Q: A cysteine lies in a strand of the binding site, beside a helical surface. The target is an ABM domain-containing protein from Actinomycetes, and the binder is an 89-residue minibinder.

Target: MDRPCTLTSWRVLPGQVDAFLDTARQLAEVLRQLPGAPGNLTLIQSVEDPAVFHSIGWFHSEGELEAMRRDTAARQLLEHLVTLSAECRPSAHRVIYPDR

Starting binder: NEDEDEDGKSFWEKYRDFWRDIQKKVVRKFIKRMRELLSEEEISEEDREELRDLYDALQGYKPQAVEDDPELLKEYDEVIELYYRRLGQ

A model of the two together, with the target as the first chain:
Amino acid sequence: MDRPCTLTSWRVLPGQVDAFLDTARQLAEVLRQLPGAPGNLTLIQSVEDPAVFHSIGWFHSEGELEAMRRDTAARQLLEHLVTLSAECRPSAHRVIYPDR
Amino acid sequence: NEDEDEDGKSFWEKYRDFWRDIQKKVVRKFIKRMRELLSEEEISEEDREELRDLYDALQGYKPQAVEDDPELLKEYDEVIELYYRRLGQ
Repeated sequence: MDRPCTLTSWRVLPGQVDAFLDTARQLAEVLRQLPGAPGNLTLIQSVEDPAVFHSIGWFHSEGELEAMRRDTAARQLLEHLVTLSAECRPSAHRVIYPDR
Repeated sequence: NEDEDEDGKSFWEKYRDFWRDIQKKVVRKFIKRMRELLSEEEISEEDREELRDLYDALQGYKPQAVEDDPELLKEYDEVIELYYRRLGQ
């Protein structure tokens, strides 16, 4: 089964990296607690530009999106991440390797 | 599963719509904050720096969150014009 994979590129506003990381940690905690759709979020930071981050999400089904969409806390935390950022570019991908 | 492409496409469309809704909400917050700062009689250097950051962010979100929404695009264009008028560019 091909898993959809999302990659979101972020450029965080000046002075907001600590708040961004704290908010991202809180979001990961909320997503882990959602029934039937655990959060599969990995966050990496650029070595060359500490304001640049990439988040990688692995989804098993549309149910994970629906759970996130319905959950007020998750949505508010995502909105906060975007308010802390000058850029947020989501994209979707198909996993080619590894194939389960 | 003969509908795998349709399921993946439906998932991607829902994912895009979800992000667009969030980005539009944030764009509205940025526009409101810019208008507040631009209404000051004397705009401090600190507030000018915040305005430049907001301007940069609004330009970044325009293609994906603003251009498909005529009311929001009007609000966007108005605040950008006000920004240029007040900050002398």

How are the binder's mutations judged?

A: Each mutant is compared with the running best, initially the starting binder. All structures and outcomes here are computed from models of the interface, not measured.

Q: What does W12S/F30Y/D56E do?

A: Predicted affinity falls sharply. Y30 adds a hydrogen bond to the target's T83 backbone, but little S12 gives up tryptophan's packing on target S91 and A92, and E56 loses the salt bridge to target R11. No single culprit is isolated.

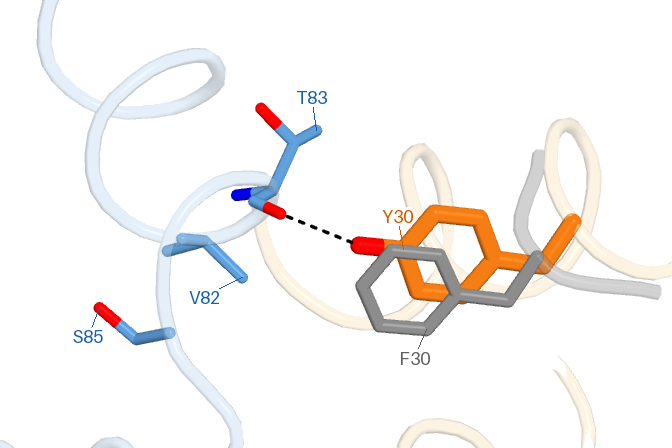
F30Y near target V82, T83 and S85, with the old side chain gray, the new one orange and target residues blue. Dashes in these pictures mark polar contacts in a single prediction; a bond that most other predictions lack is treated as absent in the text.

Q: And F18I/Q23E?

A: Predicted binding is much weaker. In the binder's second helix, F18 lies against target L65, M68, R69 and L78; the smaller isoleucine misses M68 and L78. E23, lacking an amide donor, loses the hydrogen bond to the target's C88 backbone.

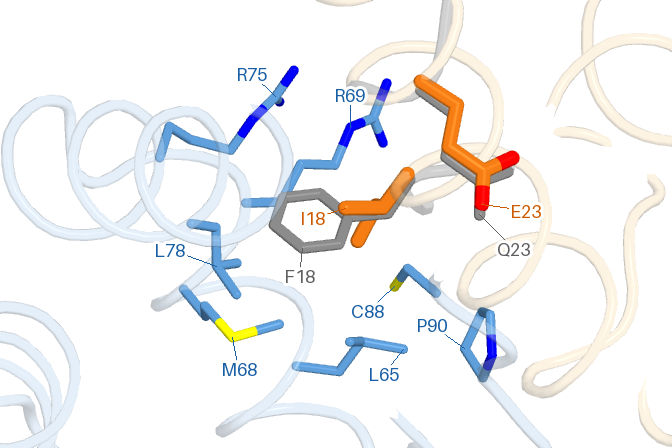
F18I/Q23E with target L65, M68, R69, L78 and C88.

Q: What about D56N/A57F/Y61P, in the third helix?

A: This mutant is far less likely to bind, by the model. Neutral N56 forfeits the salt bridge, and F57 trades target A86 for T83. Y61 spans target V82 and A86 through C88, whereas proline keeps only E87 and may distort the helix.

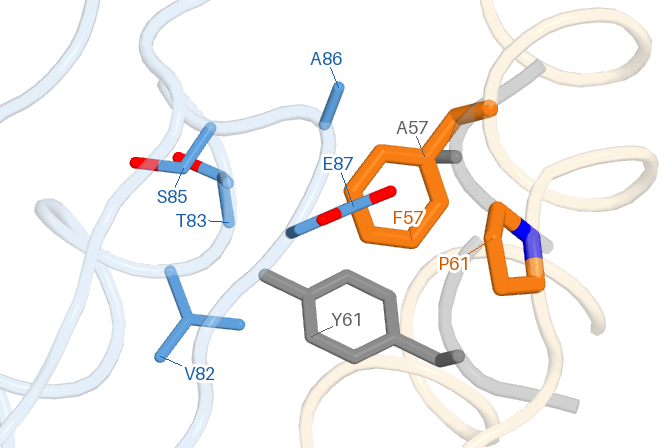
Y61P/A57F with target V82, T83, A86 and E87, the old binder laid onto the new pose.

Q: How does F18H/D56E fare?

A: Predicted affinity falls. E56 keeps the salt bridge this time, but H18 retains only target R69. A polar ring probably suits the surrounding leucines and methionine poorly.

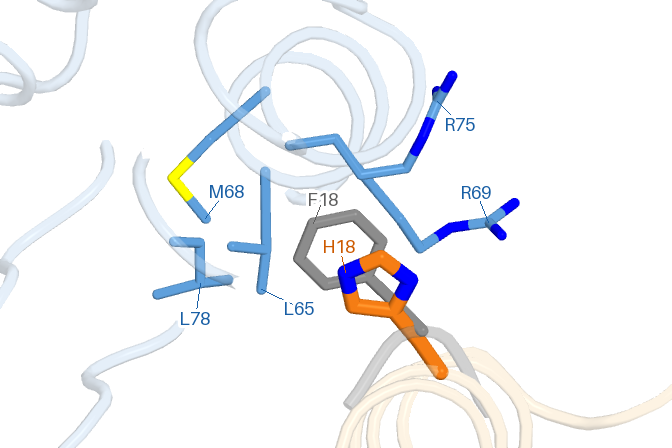
F18H with target L65, M68, R69 and L78.

Q: And F11R/Y61F?

A: Predicted binding is about the same. The arginine exchanges hydrophobic packing for a salt bridge with target E62. F61 loses the hydrogen bond to the target's S85 backbone but keeps the ring's contacts.

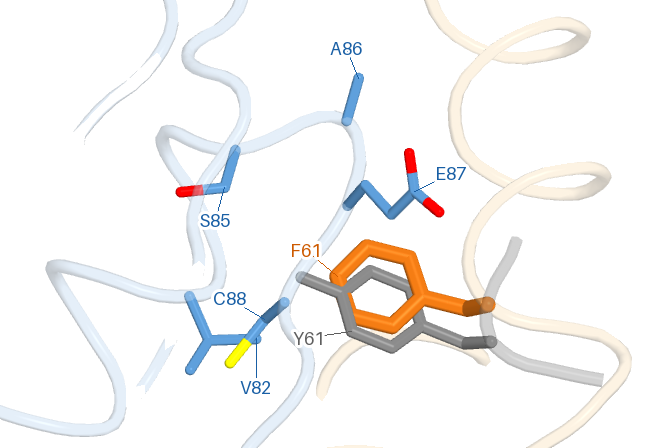
Y61F with target V82, S85, A86, E87 and C88.

Q: What comes of R16M/G60N?

A: Predicted affinity rises, and this becomes the running best. M16 rests on target P90, where arginine had no lasting contact. Unlike glycine, N60 hydrogen-bonds to the target's A86 backbone and lies against E87. Either mutation, or both, could be responsible.

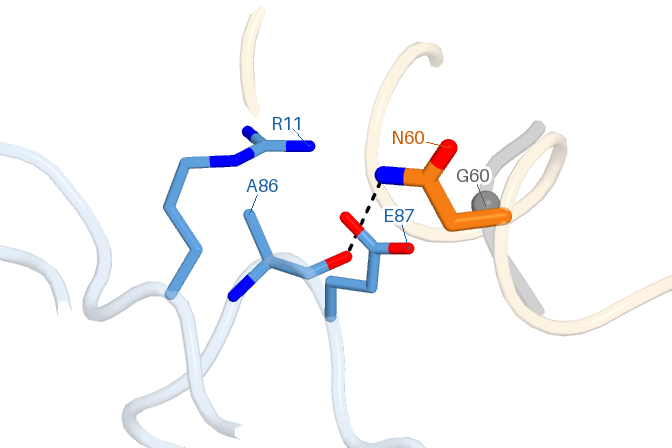
G60N with target R11, A86 and E87.

Q: Building on that, W19H/Q64T?

A: Predicted affinity holds level. H19 keeps target L78 and P90 while releasing T8, W10 and C88, and T64 loses only a glancing contact. The large tryptophan seems dispensable.

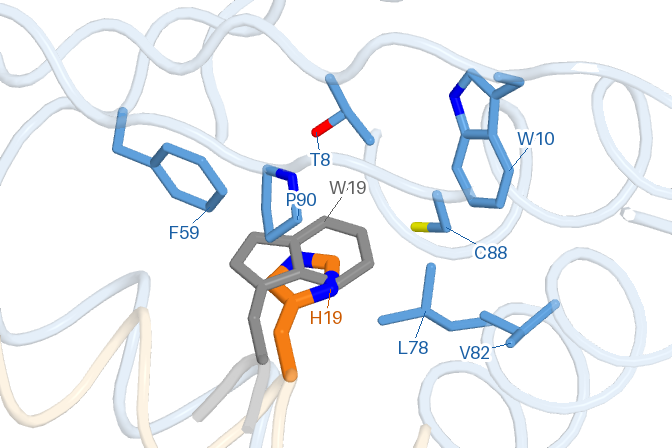
W19H with target T8, W10, L78, C88 and P90.

Q: And N1S/W12Y/K14Q?

A: The model sees little difference. Binder position 1 stays off the target, Y12 preserves aromatic packing on target P4 and A92, and Q14 replaces a salt bridge to target E62 with a hydrogen bond.

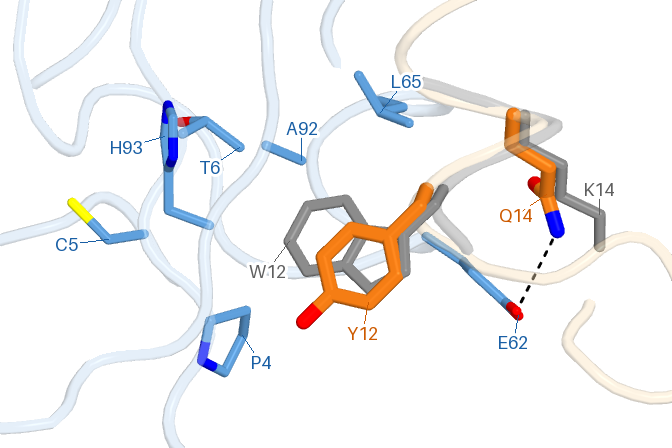
W12Y/K14Q with target P4, T6, E62 and A92.

Q: What about K14Q/V26F?

A: Predicted binding is far weaker. Q14 now loses target E62. F26 adds target E79 to valine's V82 and T83, but the binder's I22 and F30 lose contacts. Since K14Q was tolerated before, the bulky ring is the likelier cause.

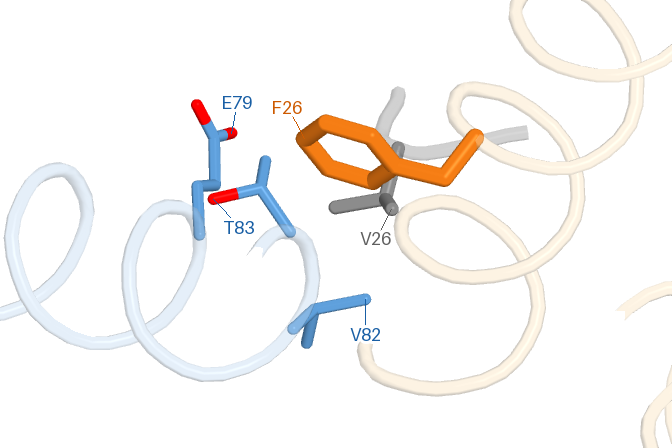
V26F with target E79, V82 and T83.

Q: How about F11V/W19M/Q64F?

A: This one is more likely to bind, by the model, and becomes the running best. V11 sits against target E62, L65 and E66. M19 keeps only target P90 of tryptophan's partners, and F64 joins it there. Nonpolar cover for that proline may help, though no mutation is isolated.

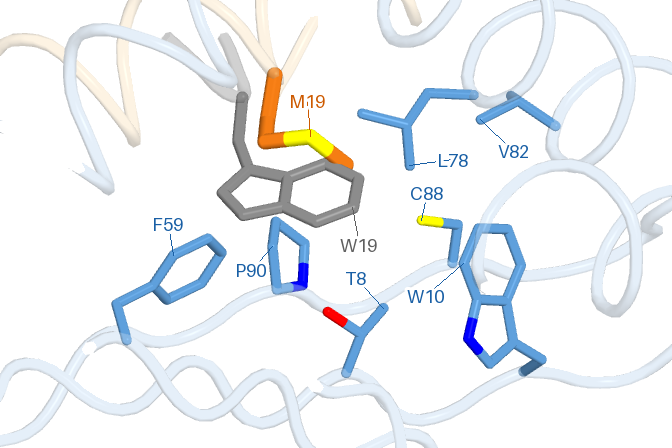
W19M with target T8, W10, L78, C88 and P90.

Q: From there, D21P/A57L?

A: Predicted affinity drops steeply, and the model cannot place the binder reliably, so contacts offer no explanation. Proline may disrupt the second helix, and leucine may not fit where alanine meets target A86.

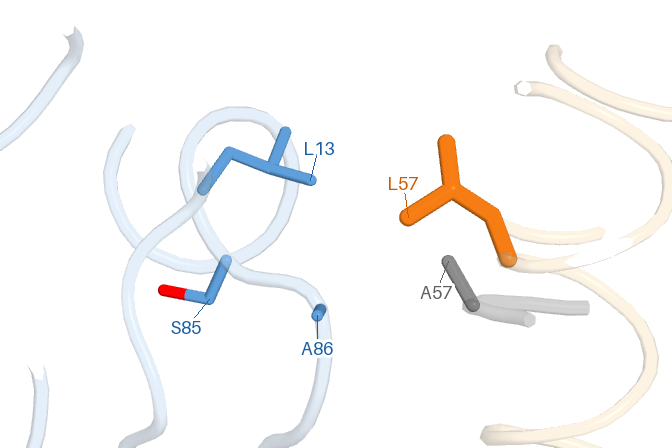
A57L with target L13, S85 and A86.

Q: And E2S/Q23M/F64Q?

A: Predicted binding hardly changes. S2 stays off the interface, while the other positions swap jobs: M23 takes over packing on target P90, and Q64 takes over hydrogen bonding to the target's C88 backbone.

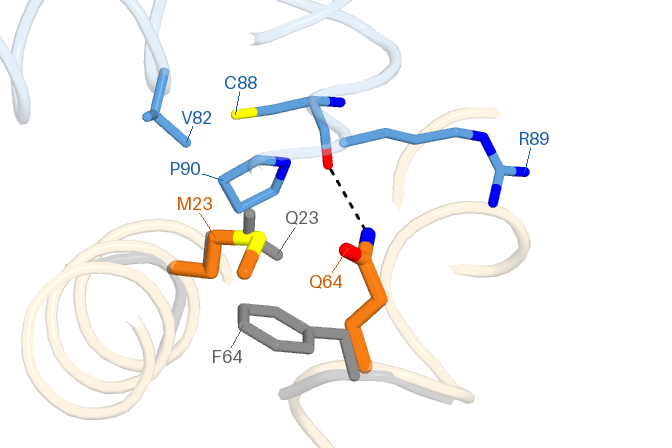
Q23M/F64Q with target C88 and P90.

Q: What does E2N/Y61F do?

A: It leaves predicted affinity about level. N2 has no lasting target contact. F61 gives up hydrogen bonds to the target backbone at V82 and S85 but packs as before, suggesting that the ring matters more than the hydroxyl.

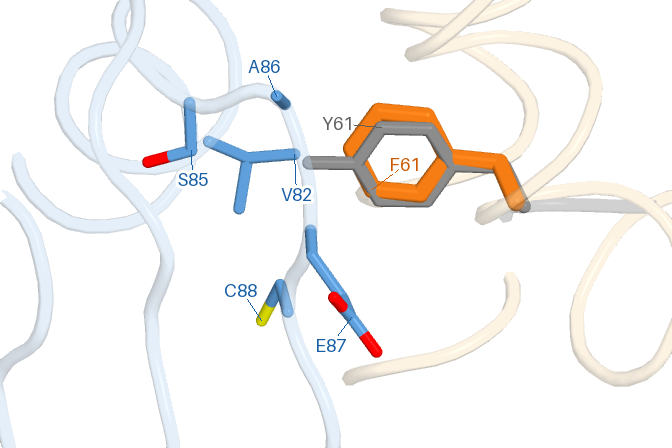
Y61F with target V82, S85, A86, E87 and C88.

Q: And E2Y/F30E/A57I?

A: The mutant is much less likely to bind, by the model. Y2 makes no lasting contact, charged E30 abandons phenylalanine's packing on target T83, and the larger I57 meets target L13 instead of A86. Either of the latter changes could be costly.

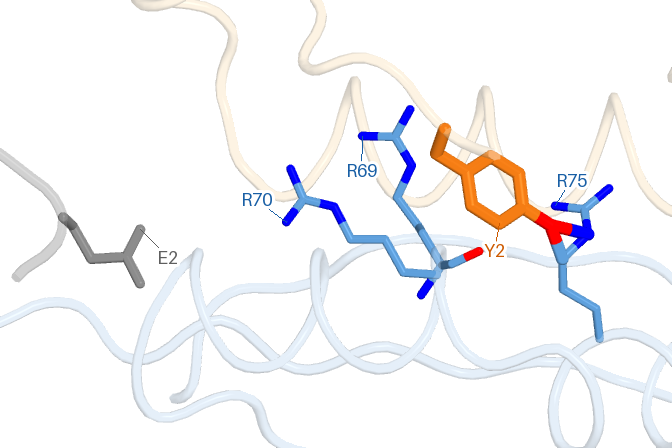
E2Y with target R69, R70 and R75, the old binder laid onto the new pose.

Q: What about V11K/Q23M/V26H?

A: Predicted affinity falls a long way. K11 forms a salt bridge with target D2 but leaves L65 and E66. M23 trades its backbone hydrogen bond for packing, now without Q64 to compensate. H26 keeps valine's partners, yet binder F30 loses target T83, again hinting at crowding.

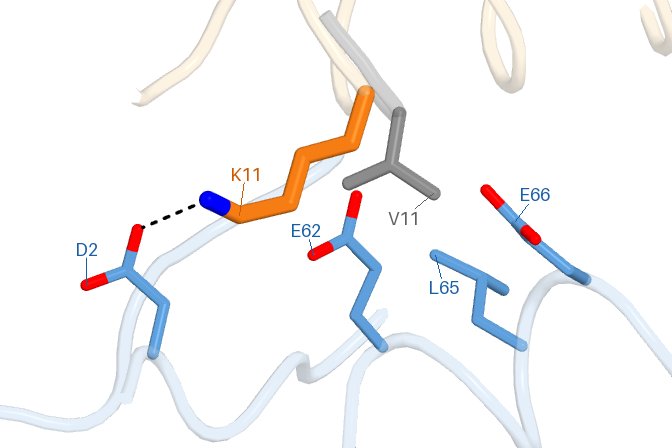
V11K with target D2, E62, L65 and E66.

Q: How does Y15F/M16R/A57G fare?

A: Predicted binding weakens greatly. F15 keeps target T6, L65 and M68 and adds F59, but R16 loses target P90 and S91, and G57 loses A86. Glycine removes a methyl group and may also loosen the helix.

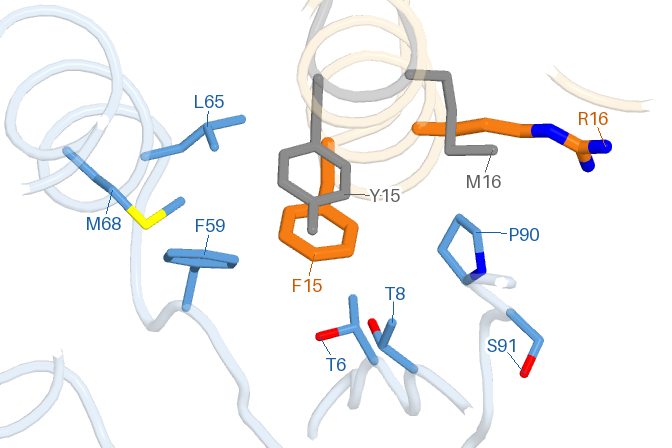
Y15F/M16R with target T6, F59, L65, M68, P90 and S91.

Q: And Y15M/V26L/F30E?

A: Predicted affinity is far lower. M15 keeps tyrosine's partners and adds target F59, while L26 and E30 both lose target T83. Uncovering that threonine is a plausible cause, though position 15 may contribute.

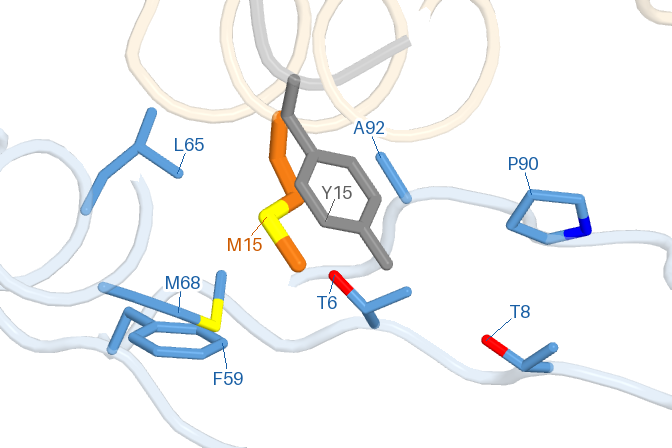
Y15M with target T6, F59, L65 and M68.

Q: What comes of W12Y/K14R/M16G?

A: There is no clear shift in predicted binding. Y12 exchanges a hydrogen bond to the target's H93 backbone for one to E62. R14 pairs with target E66 but sits near positively charged R69. G16 loses target P90 and S91, so methionine appears replaceable here.

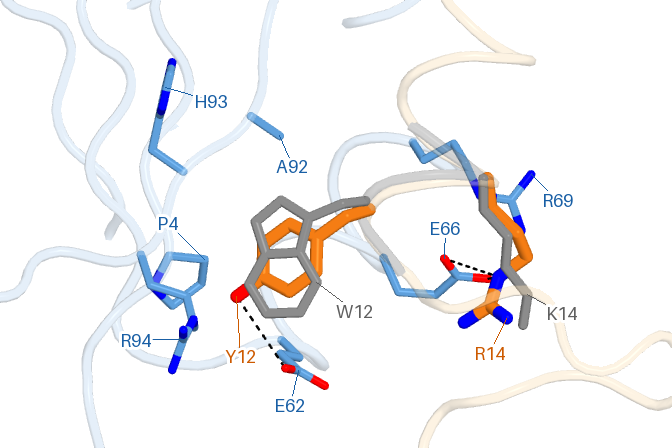
W12Y/K14R with target E62, E66, R69 and H93.

Q: And E2V/D56E/N60R?

A: Predicted affinity stays much the same. V2 is off the interface, and E56 loses its salt bridge to target R11. R60 swaps the backbone hydrogen bond for a salt bridge with target E87, perhaps offset by repulsion from target R11.

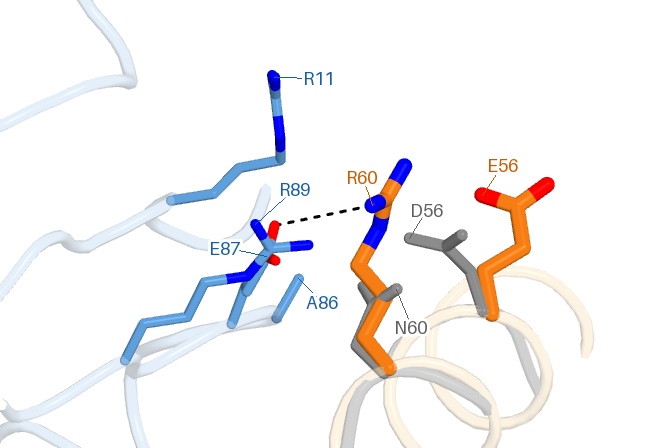
N60R/D56E with target R11, A86 and E87.

Q: Which design is best overall?

A: The one carrying F11V/R16M/W19M/G60N/Q64F, with stronger predicted binding than the start.

Final binder: NEDEDEDGKSVWEKYMDFMRDIQKKVVRKFIKRMRELLSEEEISEEDREELRDLYDALQNYKPFAVEDDPELLKEYDEVIELYYRRLGQ

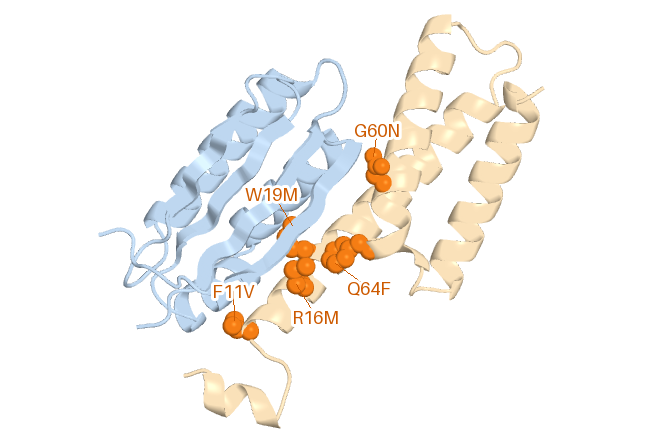
The final complex, with the target pale blue, the binder pale orange and side chains that differ from the start as orange spheres.

Q: So what does this target want from a binder?

A: The predictions favor nonpolar packing from the second and third helices: binder F18 near target L78, I22 and compact V26 on target V82, F30 on target T83, small A57 against target A86, and an aromatic ring at 61 along the strand bearing C88. They also favor nonpolar cover for target P90, shared among binder positions 16, 19 and 64, and an amide at 23 or 64 for the target's C88 backbone. Binder position 12 accepts tryptophan or tyrosine, position 60 asparagine or arginine, and individual salt bridges seem negotiable.

The predictions argue against shrinking F18, enlarging V26, putting glutamate at 30, resizing A57 or placing proline in these helices. Y15 also seems worth keeping. Each of these changes came with other mutations, so the blame is inferred.